A tryptophan sits on a helix of a pyrin domain-containing protein from salmonid fish (Salmoninae), with nonpolar neighbours beside it and charged residues farther out. This protein is our target, and the binder is a nanobody, numbered sequentially along its chain. All structures and outcomes here are computed, not measured, and real binding may differ.

Target sequence: MIIVVFHCLDVSRSYNAWIGILRRLLATLEELVTDELKMFQWFLNQNVLEGFSSIPSSRLENADRQDTVDKMVETYGPEGAVKISLEILRKMDQNNLAENLIICP

Starting nanobody: QVQLQESGGGLVQAGGSLRLSCAASGSVDNIVLMGWYRQAPGKLRELVAAITSNGEPLYADSVKGRFTISRDNAKNTVYLQMNSLKAEDTAVYYCNAILRAGREFSSYWGQGTQVTVSS

This is the structural model for those sequences.
């Protein structure tokens, strides 16, 4: 269990803080170049987090970074979107991006 | 740009139930999350429950098991079924929608509906 991730999500639950975490998630995906985005999307199709369903490849076809955030939030909620993104980034050896995503403001 | 219209608030005895509704109109296709917040006198506005367009719900710990959020996508309406109400649930309840346009996220609020739980 990642205590820092839970703390940041708890702060985001109070007083309309979801916008901040959603902006950070989008900014994180915007750091990925095209091939990295495709790999990230491939992991979304592979059911990489226990208890979360995969996103079918047809729903991610031609998705840009903004579309990918939308699909994650629609499927997992804002907290789940952050959790699965952390798992995927670590599997991609994007550990600096994963660390930046969990830094609380 | 969305408009949110709440309804269903009122006065109820402790242990009772209320059902809140929030109908969204305008740029409803841009909505990524809808939910309910509440604000009691002298307190900050706090999350009660939220729901995604795919129906994934999120609840504050204080309402889990007592409140149920749901949505009707055809009507762009979310509902909050509030059961086993307590005096501490007394607050103004606000509907909220979070929209994405390009790289920008924005938040829209309803006017609020008063819920008063008498002991």
């Amino acid at each position: 269990m990642i205590i820092v991730v839970f703390h940041c999500l708890d702060v985001s639950r109070s007083y309309n803080a979801w916008i901040g975490i959603l902006r950070r998630l989008l900014a994180t995906l915007e750091e990925l170049v095209t091939d990295e985005l495709k790999m990230f999307q491939w992991f979304l199709n592979q059911n990489v987090l226990e208890g979360f369903s995969s996103i079918p490849s047809s729903r991610l076809e031609n998705a840009d970074r903004q579309d990918t955030v939308d699909k994650m939030v629609e499927t997992y909620g804002p907290e789940g979107a952050v959790k699965i993104s952390l798992e995927i980034l670590r599997k991609m050896d994007q550990n600096n991006l994963a660390e930046n995503l969990i830094i609380c403001p | 740009q969305v408009q949110l219209q709440e309804s269903g608030g009122g006065l109820v005895q402790a242990g009772g139930s209320l059902r809140l509704s929030c109908a969204a109109s305008g740029s409803v296709d841009n909505i990524v999350l809808m939910g309910w917040y509440r604000q009691a006198p002298g307190k900050l506005r706090e999350l009660v429950a939220a729901i995604t367009s795919n129906g994934e719900p999120l609840y504050a710990d204080s309402v889990k098991g007592r409140f149920t959020i749901s949505r009707d996508n055809a009507k762009n309406t979310v509902y909050l079924q509030m059961n086993s109400l307590k005096a501490e649930d007394t607050a103004v309840y606000y509907c909220n929608a979070i929209l994405r346009a390009g790289r920008e996220f924005s938040s829209y609020w309803g006017q609020g509906t008063q819920v008063t739980v008498s002991s």

In the starting model, the nanobody's three binding loops, CDR1, CDR2 and CDR3, all reach that tryptophan, Trp18. Each design makes substitutions in the parent sequence, meaning the best nanobody so far.

## Design 1

What happens with aspartate in place of Asn54 and methionine in place of Phe105? The pair is predicted to weaken binding greatly. In the parent sequence, Asn54 in CDR2 hydrogen-bonds to the backbone of target Glu74, while Phe105 in CDR3 lies against target Ile19, Leu22, Arg23 and Leu26. The variant cannot be placed reliably, so its contacts are unknown.

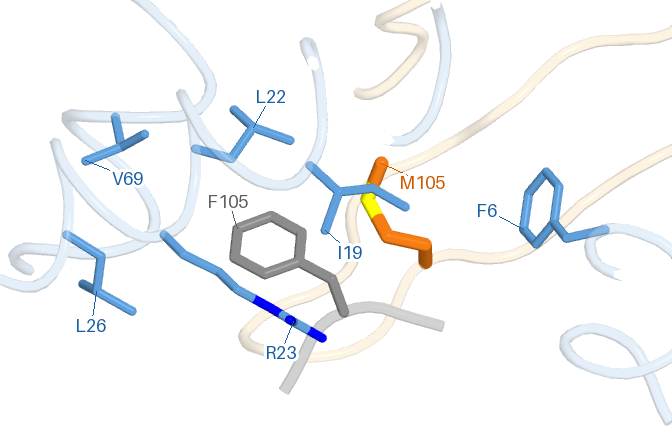
Methionine in place of Phe105, near target Ile19, Leu22, Arg23 and Leu26, with the old side chain gray, the new orange and target residues blue. Here and below, any dashes link polar atoms that lie close in one sampled model; the text goes by what most predictions agree on, which may be fewer bonds.

## Design 2

What about aspartate in place of both Asn54 and Ser106? The modelled interaction gets much weaker. Asp54 trades the backbone hydrogen bond for a salt bridge to target Arg59, but brings its negative charge near target Glu74. Position 106 only grazes target Ile19 either way, while some packing against target Arg13, Ile19 and Glu79 disappears elsewhere. The starting sequence stays.

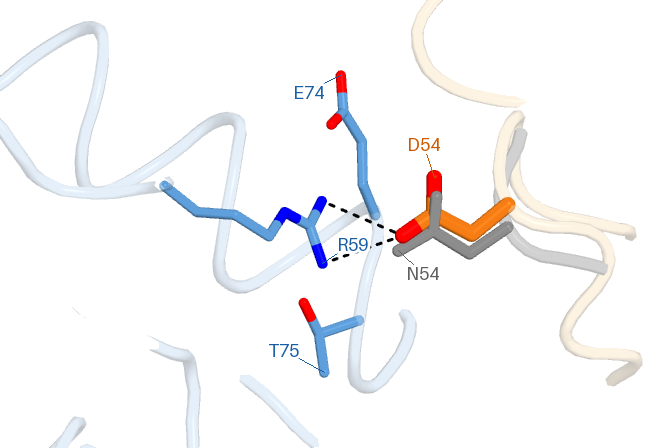
Aspartate in place of Asn54, near target Arg59, Glu74 and Thr75.

## Design 3

Does isoleucine in place of both Leu33 and Leu58 matter? It is predicted to strengthen binding, and this becomes the parent sequence. Position 33 in CDR1 still touches target Trp18 and Pro78. Position 58 in CDR2 keeps target Trp18 but leaves Arg13 and Glu79, and nanobody Ala50 now meets the tryptophan too. A better fit around that ring is one possible reason.

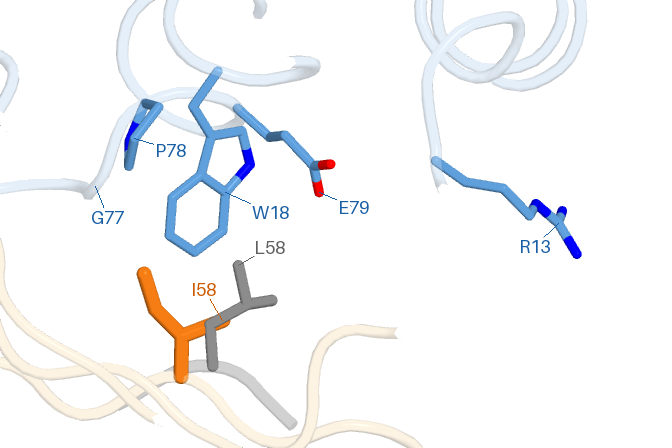
Isoleucine in place of Leu58, near target Arg13, Trp18 and Glu79.

## Design 4

How does this new parent take aspartate in place of Asn54 and methionine in place of Phe105? Predicted binding again weakens sharply. The parent's contacts with target Glu74 and the patch around Leu22 give way to an uncertain arrangement, and the pair is dropped.

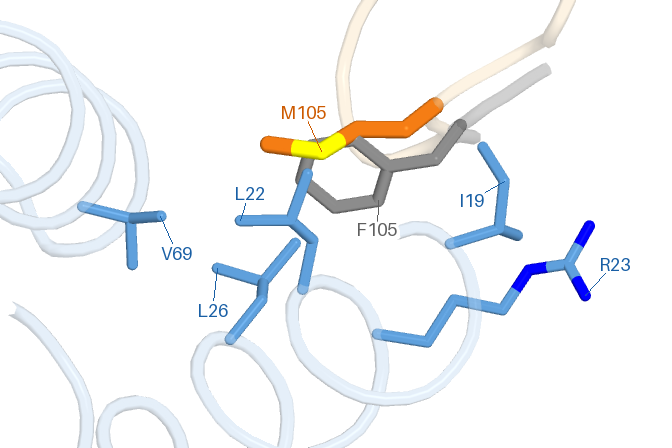
Methionine in place of Phe105, overlaid on the earlier pose near target Ile19, Leu22 and Leu26.

## Design 5

What if aspartate in place of Asn54 comes with glutamine in place of Ser107? The modelled interaction is about unchanged, so neither is kept. Asp54 again sits between attraction to target Arg59 and repulsion from Glu74. Gln107 in CDR3 retains serine's contact with target Ile19 and adds a hydrogen bond to Asn16, without evident net benefit.

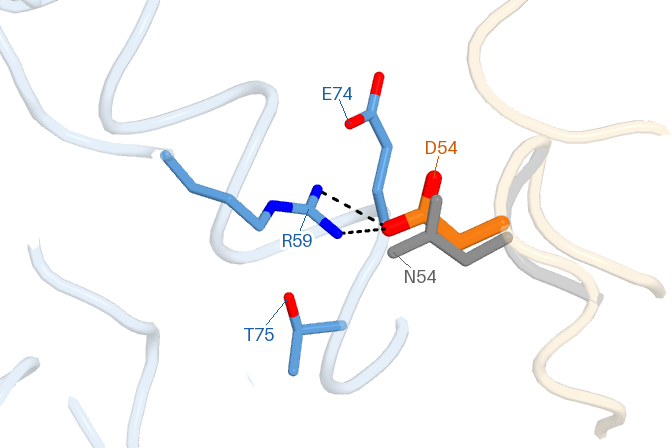
Aspartate in place of Asn54, beside target Arg59 and Glu74.

## Design 6

And methionine in place of Phe105, with glutamine in place of Ser107? This is predicted to diminish binding greatly. Gln107 again bonds to target Asn16, while Met105 keeps target Ile19, Leu22 and Arg23 but loses Leu26. A flexible chain may cover this helical surface less well than a broad ring, though methionine is not tested alone.

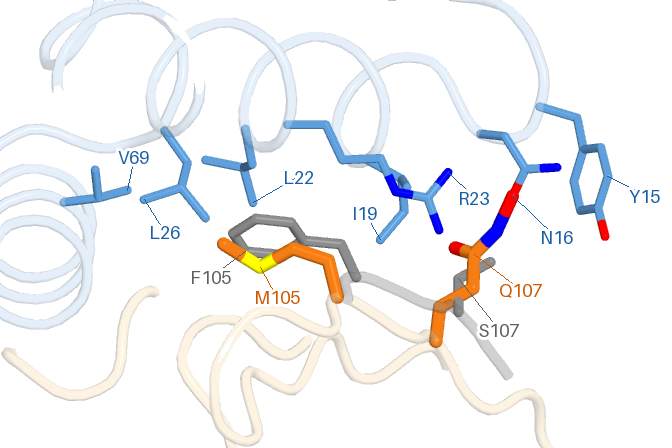
Methionine in place of Phe105 and glutamine in place of Ser107, along target Asn16, Ile19 and Leu26.

## Design 7

What do tyrosine in place of Gly102 and lysine in place of Ser107 do? They make the modelled interaction far weaker. Tyr102, like glycine, only skims target Gln66, and Lys107 loosens the contact with target Ile19. Nearby, nanobody Arg100 loses its hydrogen bond to target Gln66, suggesting a disturbed CDR3.

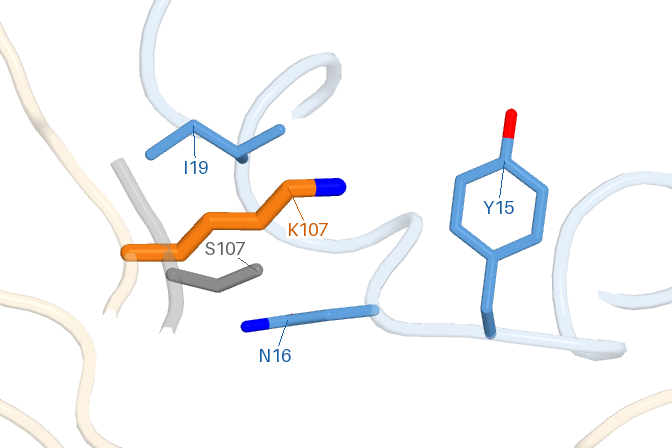
Lysine in place of Ser107, near target Tyr15, Asn16 and Ile19.

## Design 8

How about arginine in place of Asn30 and aspartate in place of Asn54? Predicted binding stays roughly level. Position 30 in CDR1 has no lasting target contact before or after. Asp54 gains its salt bridge to target Arg59, perhaps offset by the nearby charge of target Glu74.

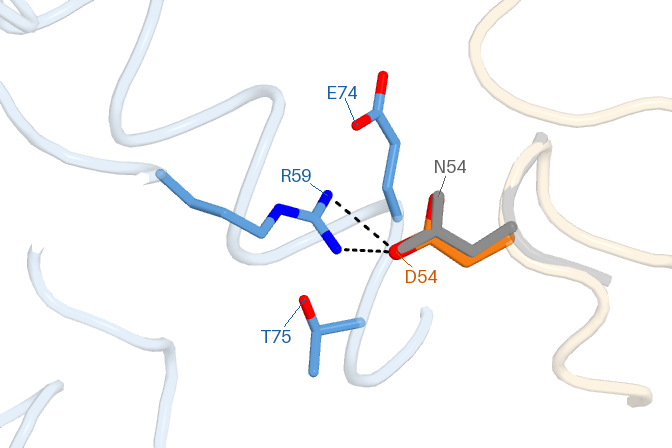
Aspartate in place of Asn54, with target Arg59, Glu74 and Thr75.

## Design 9

What if lysine in place of Glu56 accompanies aspartate in place of Asn54? The modelled interaction hardly changes, and design 3 remains the parent sequence. Glu56 only brushes target Glu74 and Thr75, whereas Lys56 rests against target Tyr76. Asp54 has the same mixed neighbours as before. Added contact need not mean improvement.

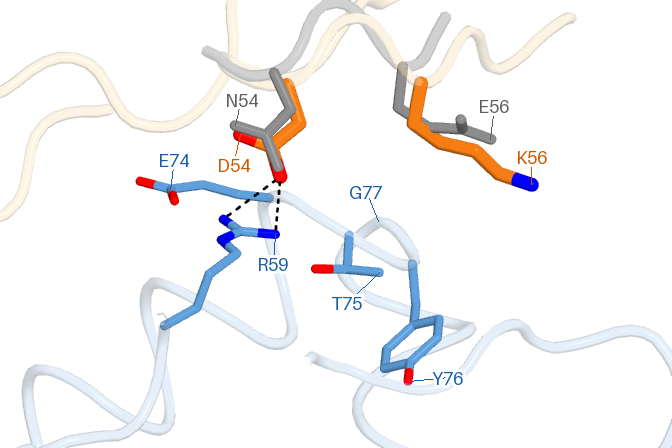
Aspartate in place of Asn54 and lysine in place of Glu56, near target Arg59, Glu74 and Tyr76.

## Design 10

What follows from threonine in place of Ile33 and leucine in place of Arg100? Binding is predicted to weaken severely, and no dependable complex emerges. Threonine brings polarity to a position facing target Trp18 and Pro78. Leucine cannot reproduce arginine's hydrogen bond to target Gln66 or its salt bridge to Asp70. Either could be responsible.

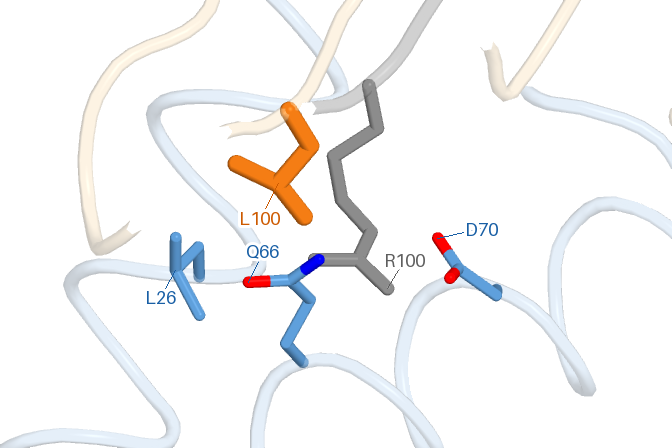
Leucine in place of Arg100, near target Leu26, Gln66 and Asp70.

## Design 11

Where do leucine in place of Ile33 and aspartate in place of Ile58 lead? They are predicted to boost binding, and both enter the parent sequence. Leu33 keeps the contacts with target Trp18 and Pro78. Asp58 gives up target Trp18 for a salt bridge to Arg13, on a target loop, which seems to outweigh the like charge of target Glu79. Framework Tyr37 also gains a hydrogen bond to the backbone of target Tyr15.

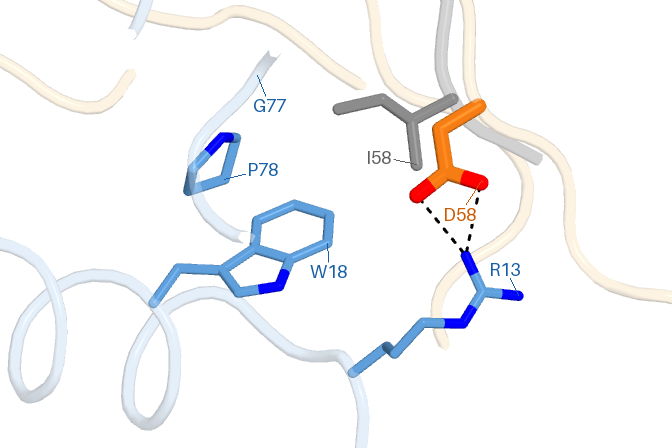
Aspartate in place of Ile58, near target Arg13 and Trp18.

## Design 12

What of glycine in place of Ser53 and proline in place of Arg100? The modelled interaction gets far weaker, with no trustworthy placement. The side chains bonding to target Glu74, Gln66 and Asp70 are gone, and both newcomers can also alter loop shape.

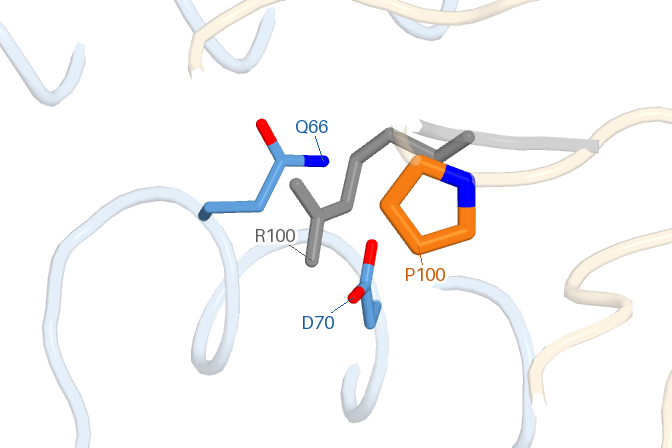
Proline in place of Arg100, near target Gln66 and Asp70.

## Design 13

How do leucine in place of Ile98 and aspartate in place of Ser106 fare? They are predicted to diminish binding substantially. Ile98 in CDR3 nestles against target Tyr15, Trp18 and Ile19, whereas Leu98 makes only glancing contacts, so the branching pattern may matter. Asp106 loses even serine's faint touch on target Ile19.

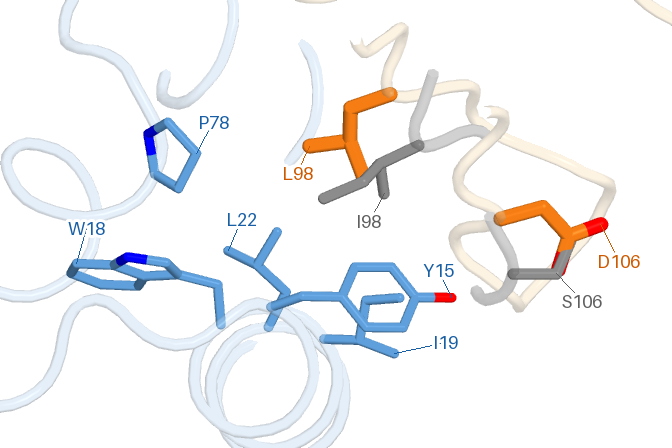
Leucine in place of Ile98 and aspartate in place of Ser106, with target Tyr15, Trp18 and Ile19.

## Design 14

What comes of tyrosine in place of Glu56 and lysine in place of Arg103? Predicted binding is much weaker. Tyr56 gains contact with target Tyr76 and Gly77, and Lys103 preserves arginine's contact with target Leu26 and salt bridge to Glu30, though it packs less against the latter. These changes explain little, but nanobody Tyr37 and Ile98 also lose interactions with target Tyr15.

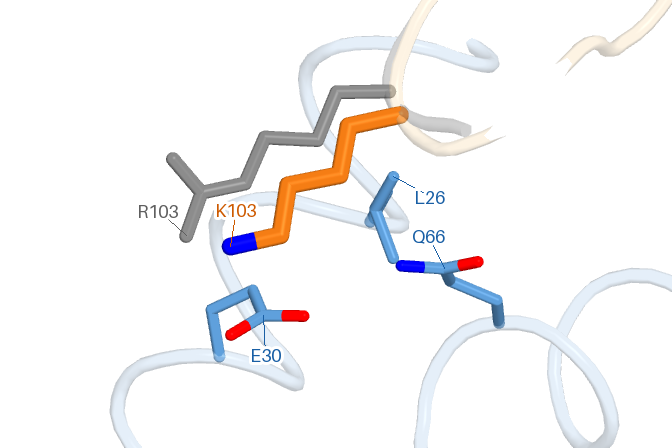
Lysine in place of Arg103, near target Leu26, Glu30 and Gln66.

## Design 15

And arginine in place of Asn54, with valine in place of Phe105? The modelled interaction weakens drastically, leaving the binding geometry unresolved. Valine is probably too short to span target Ile19 to Leu26 as the ring does, and arginine may not preserve asparagine's bond to target Glu74.

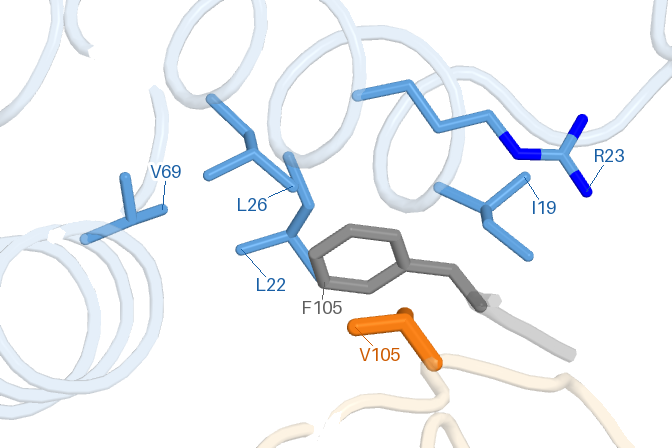
Valine in place of Phe105, near target Ile19, Leu22 and Leu26.

## Design 16

What happens with leucine in place of Ile98 and valine in place of Phe105? The pair is predicted to weaken binding greatly, and no reliable complex is found. Both original residues lie along the target helix bearing Trp18 and Leu22, where being nonpolar is apparently not enough.

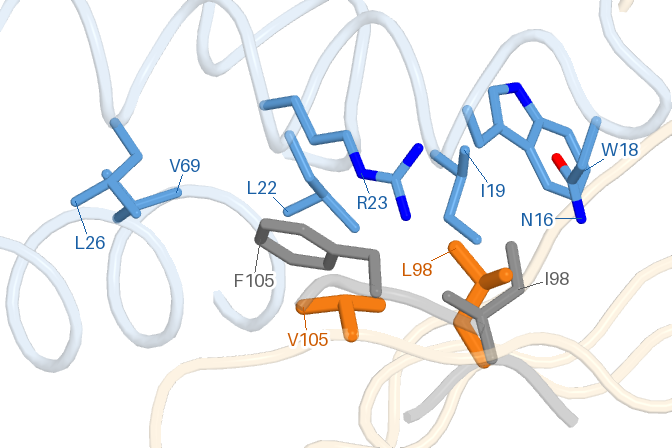
Valine in place of Phe105 and leucine in place of Ile98, along target Trp18, Ile19 and Leu22.

## Design 17

How about isoleucine in place of Tyr59 and glutamine in place of Arg100? Expected binding diminishes steeply, and the placement is uncertain. Tyr59 bonds to target Arg13 through its backbone, which isoleucine could in principle do too. Neutral glutamine cannot replace the salt bridge to target Asp70, although the two effects are not separated.

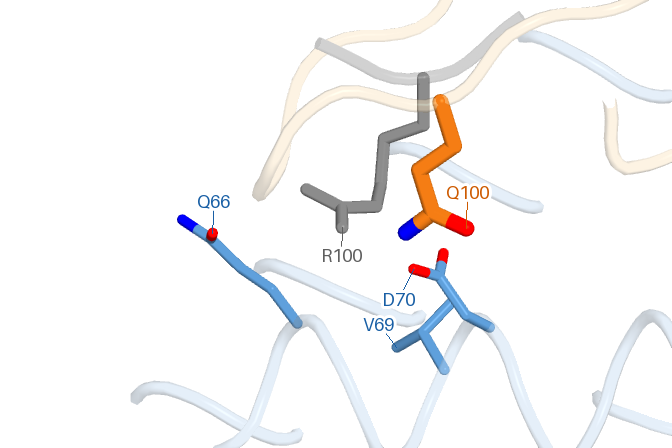
Glutamine in place of Arg100, overlaid on the earlier pose near target Gln66, Val69 and Asp70.

## Design 18

What do proline in place of Ser53 and tyrosine in place of Ser106 bring? The modelled interaction gets much weaker. Pro53 touches target Glu74 but lacks serine's hydrogen bond to it, and Tyr106 still only grazes target Ile19. The lost bond or altered loop geometry may contribute.

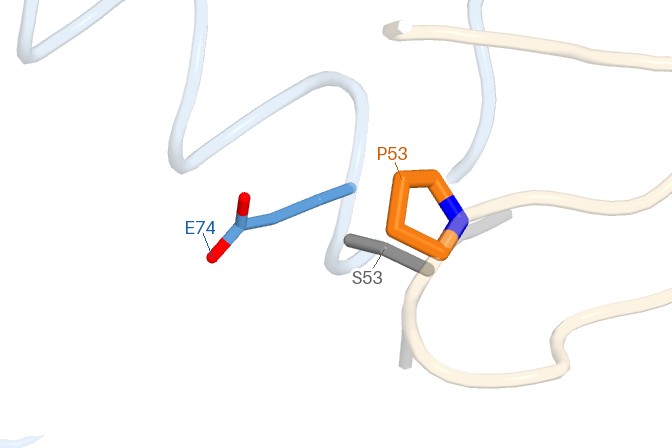
Proline in place of Ser53, beside target Glu74.

## Design 19

What about valine in place of Ile98 and phenylalanine in place of Gly102? They are predicted to diminish binding greatly. The smaller Val98 loses target Tyr15 and Trp18 and scarcely reaches Ile19. Phe102 loses glycine's faint contacts, and nanobody Tyr37 lets go of target Ser14 and Tyr15.

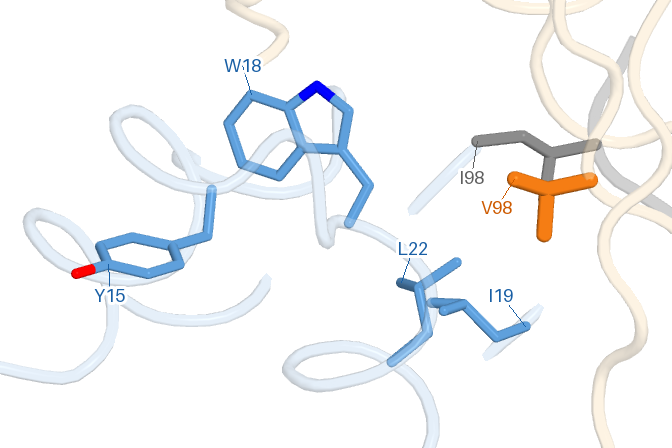
Valine in place of Ile98, near target Tyr15, Trp18, Ile19 and Leu22.

## What does this target want?

The best overall is design 11: QVQLQESGGGLVQAGGSLRLSCAASGSVDNIVLMGWYRQAPGKLRELVAAITSNGEPDYADSVKGRFTISRDNAKNTVYLQMNSLKAEDTAVYYCNAILRAGREFSSYWGQGTQVTVSS

With Leu33 restored, its only difference from the start is aspartate in place of Leu58. That substitution alone is therefore predicted to strengthen binding greatly, and the interface is modelled with confidence.

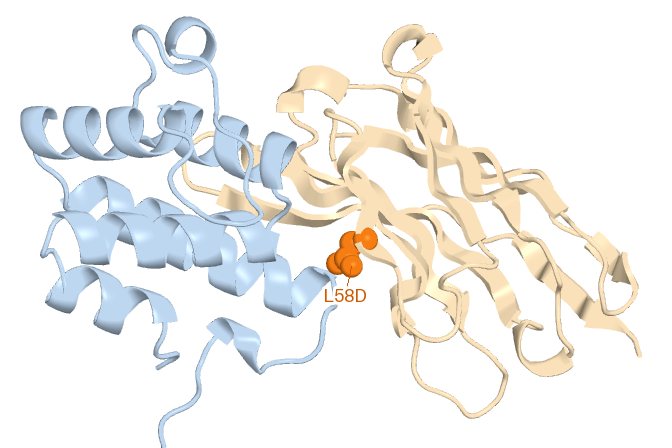
The final complex, with the target pale blue, the nanobody pale orange and aspartate in place of Leu58 as orange spheres.

The predictions favor a closely fitted nonpolar centre: leucine or isoleucine at 33 against target Trp18 and Pro78, Ile98 against target Tyr15, Trp18 and Ile19, and the ring of Phe105 reaching target Leu26. Around it they favor complementary charges, with nanobody Asp58, Arg100 and Arg103 facing target Arg13, Asp70 and Glu30, respectively. Small polar side chains at 52 to 54 supply hydrogen bonds to target Glu74.

Aspartate at 54 appears in no improved design. Every design altering nanobody Ser53, Ile98, Arg100, Gly102, Arg103, Phe105 or Ser106 has much weaker predicted binding. Those substitutions come in pairs, so individual blame is uncertain, but the predictions favor leaving these positions alone, even when a replacement looks chemically similar.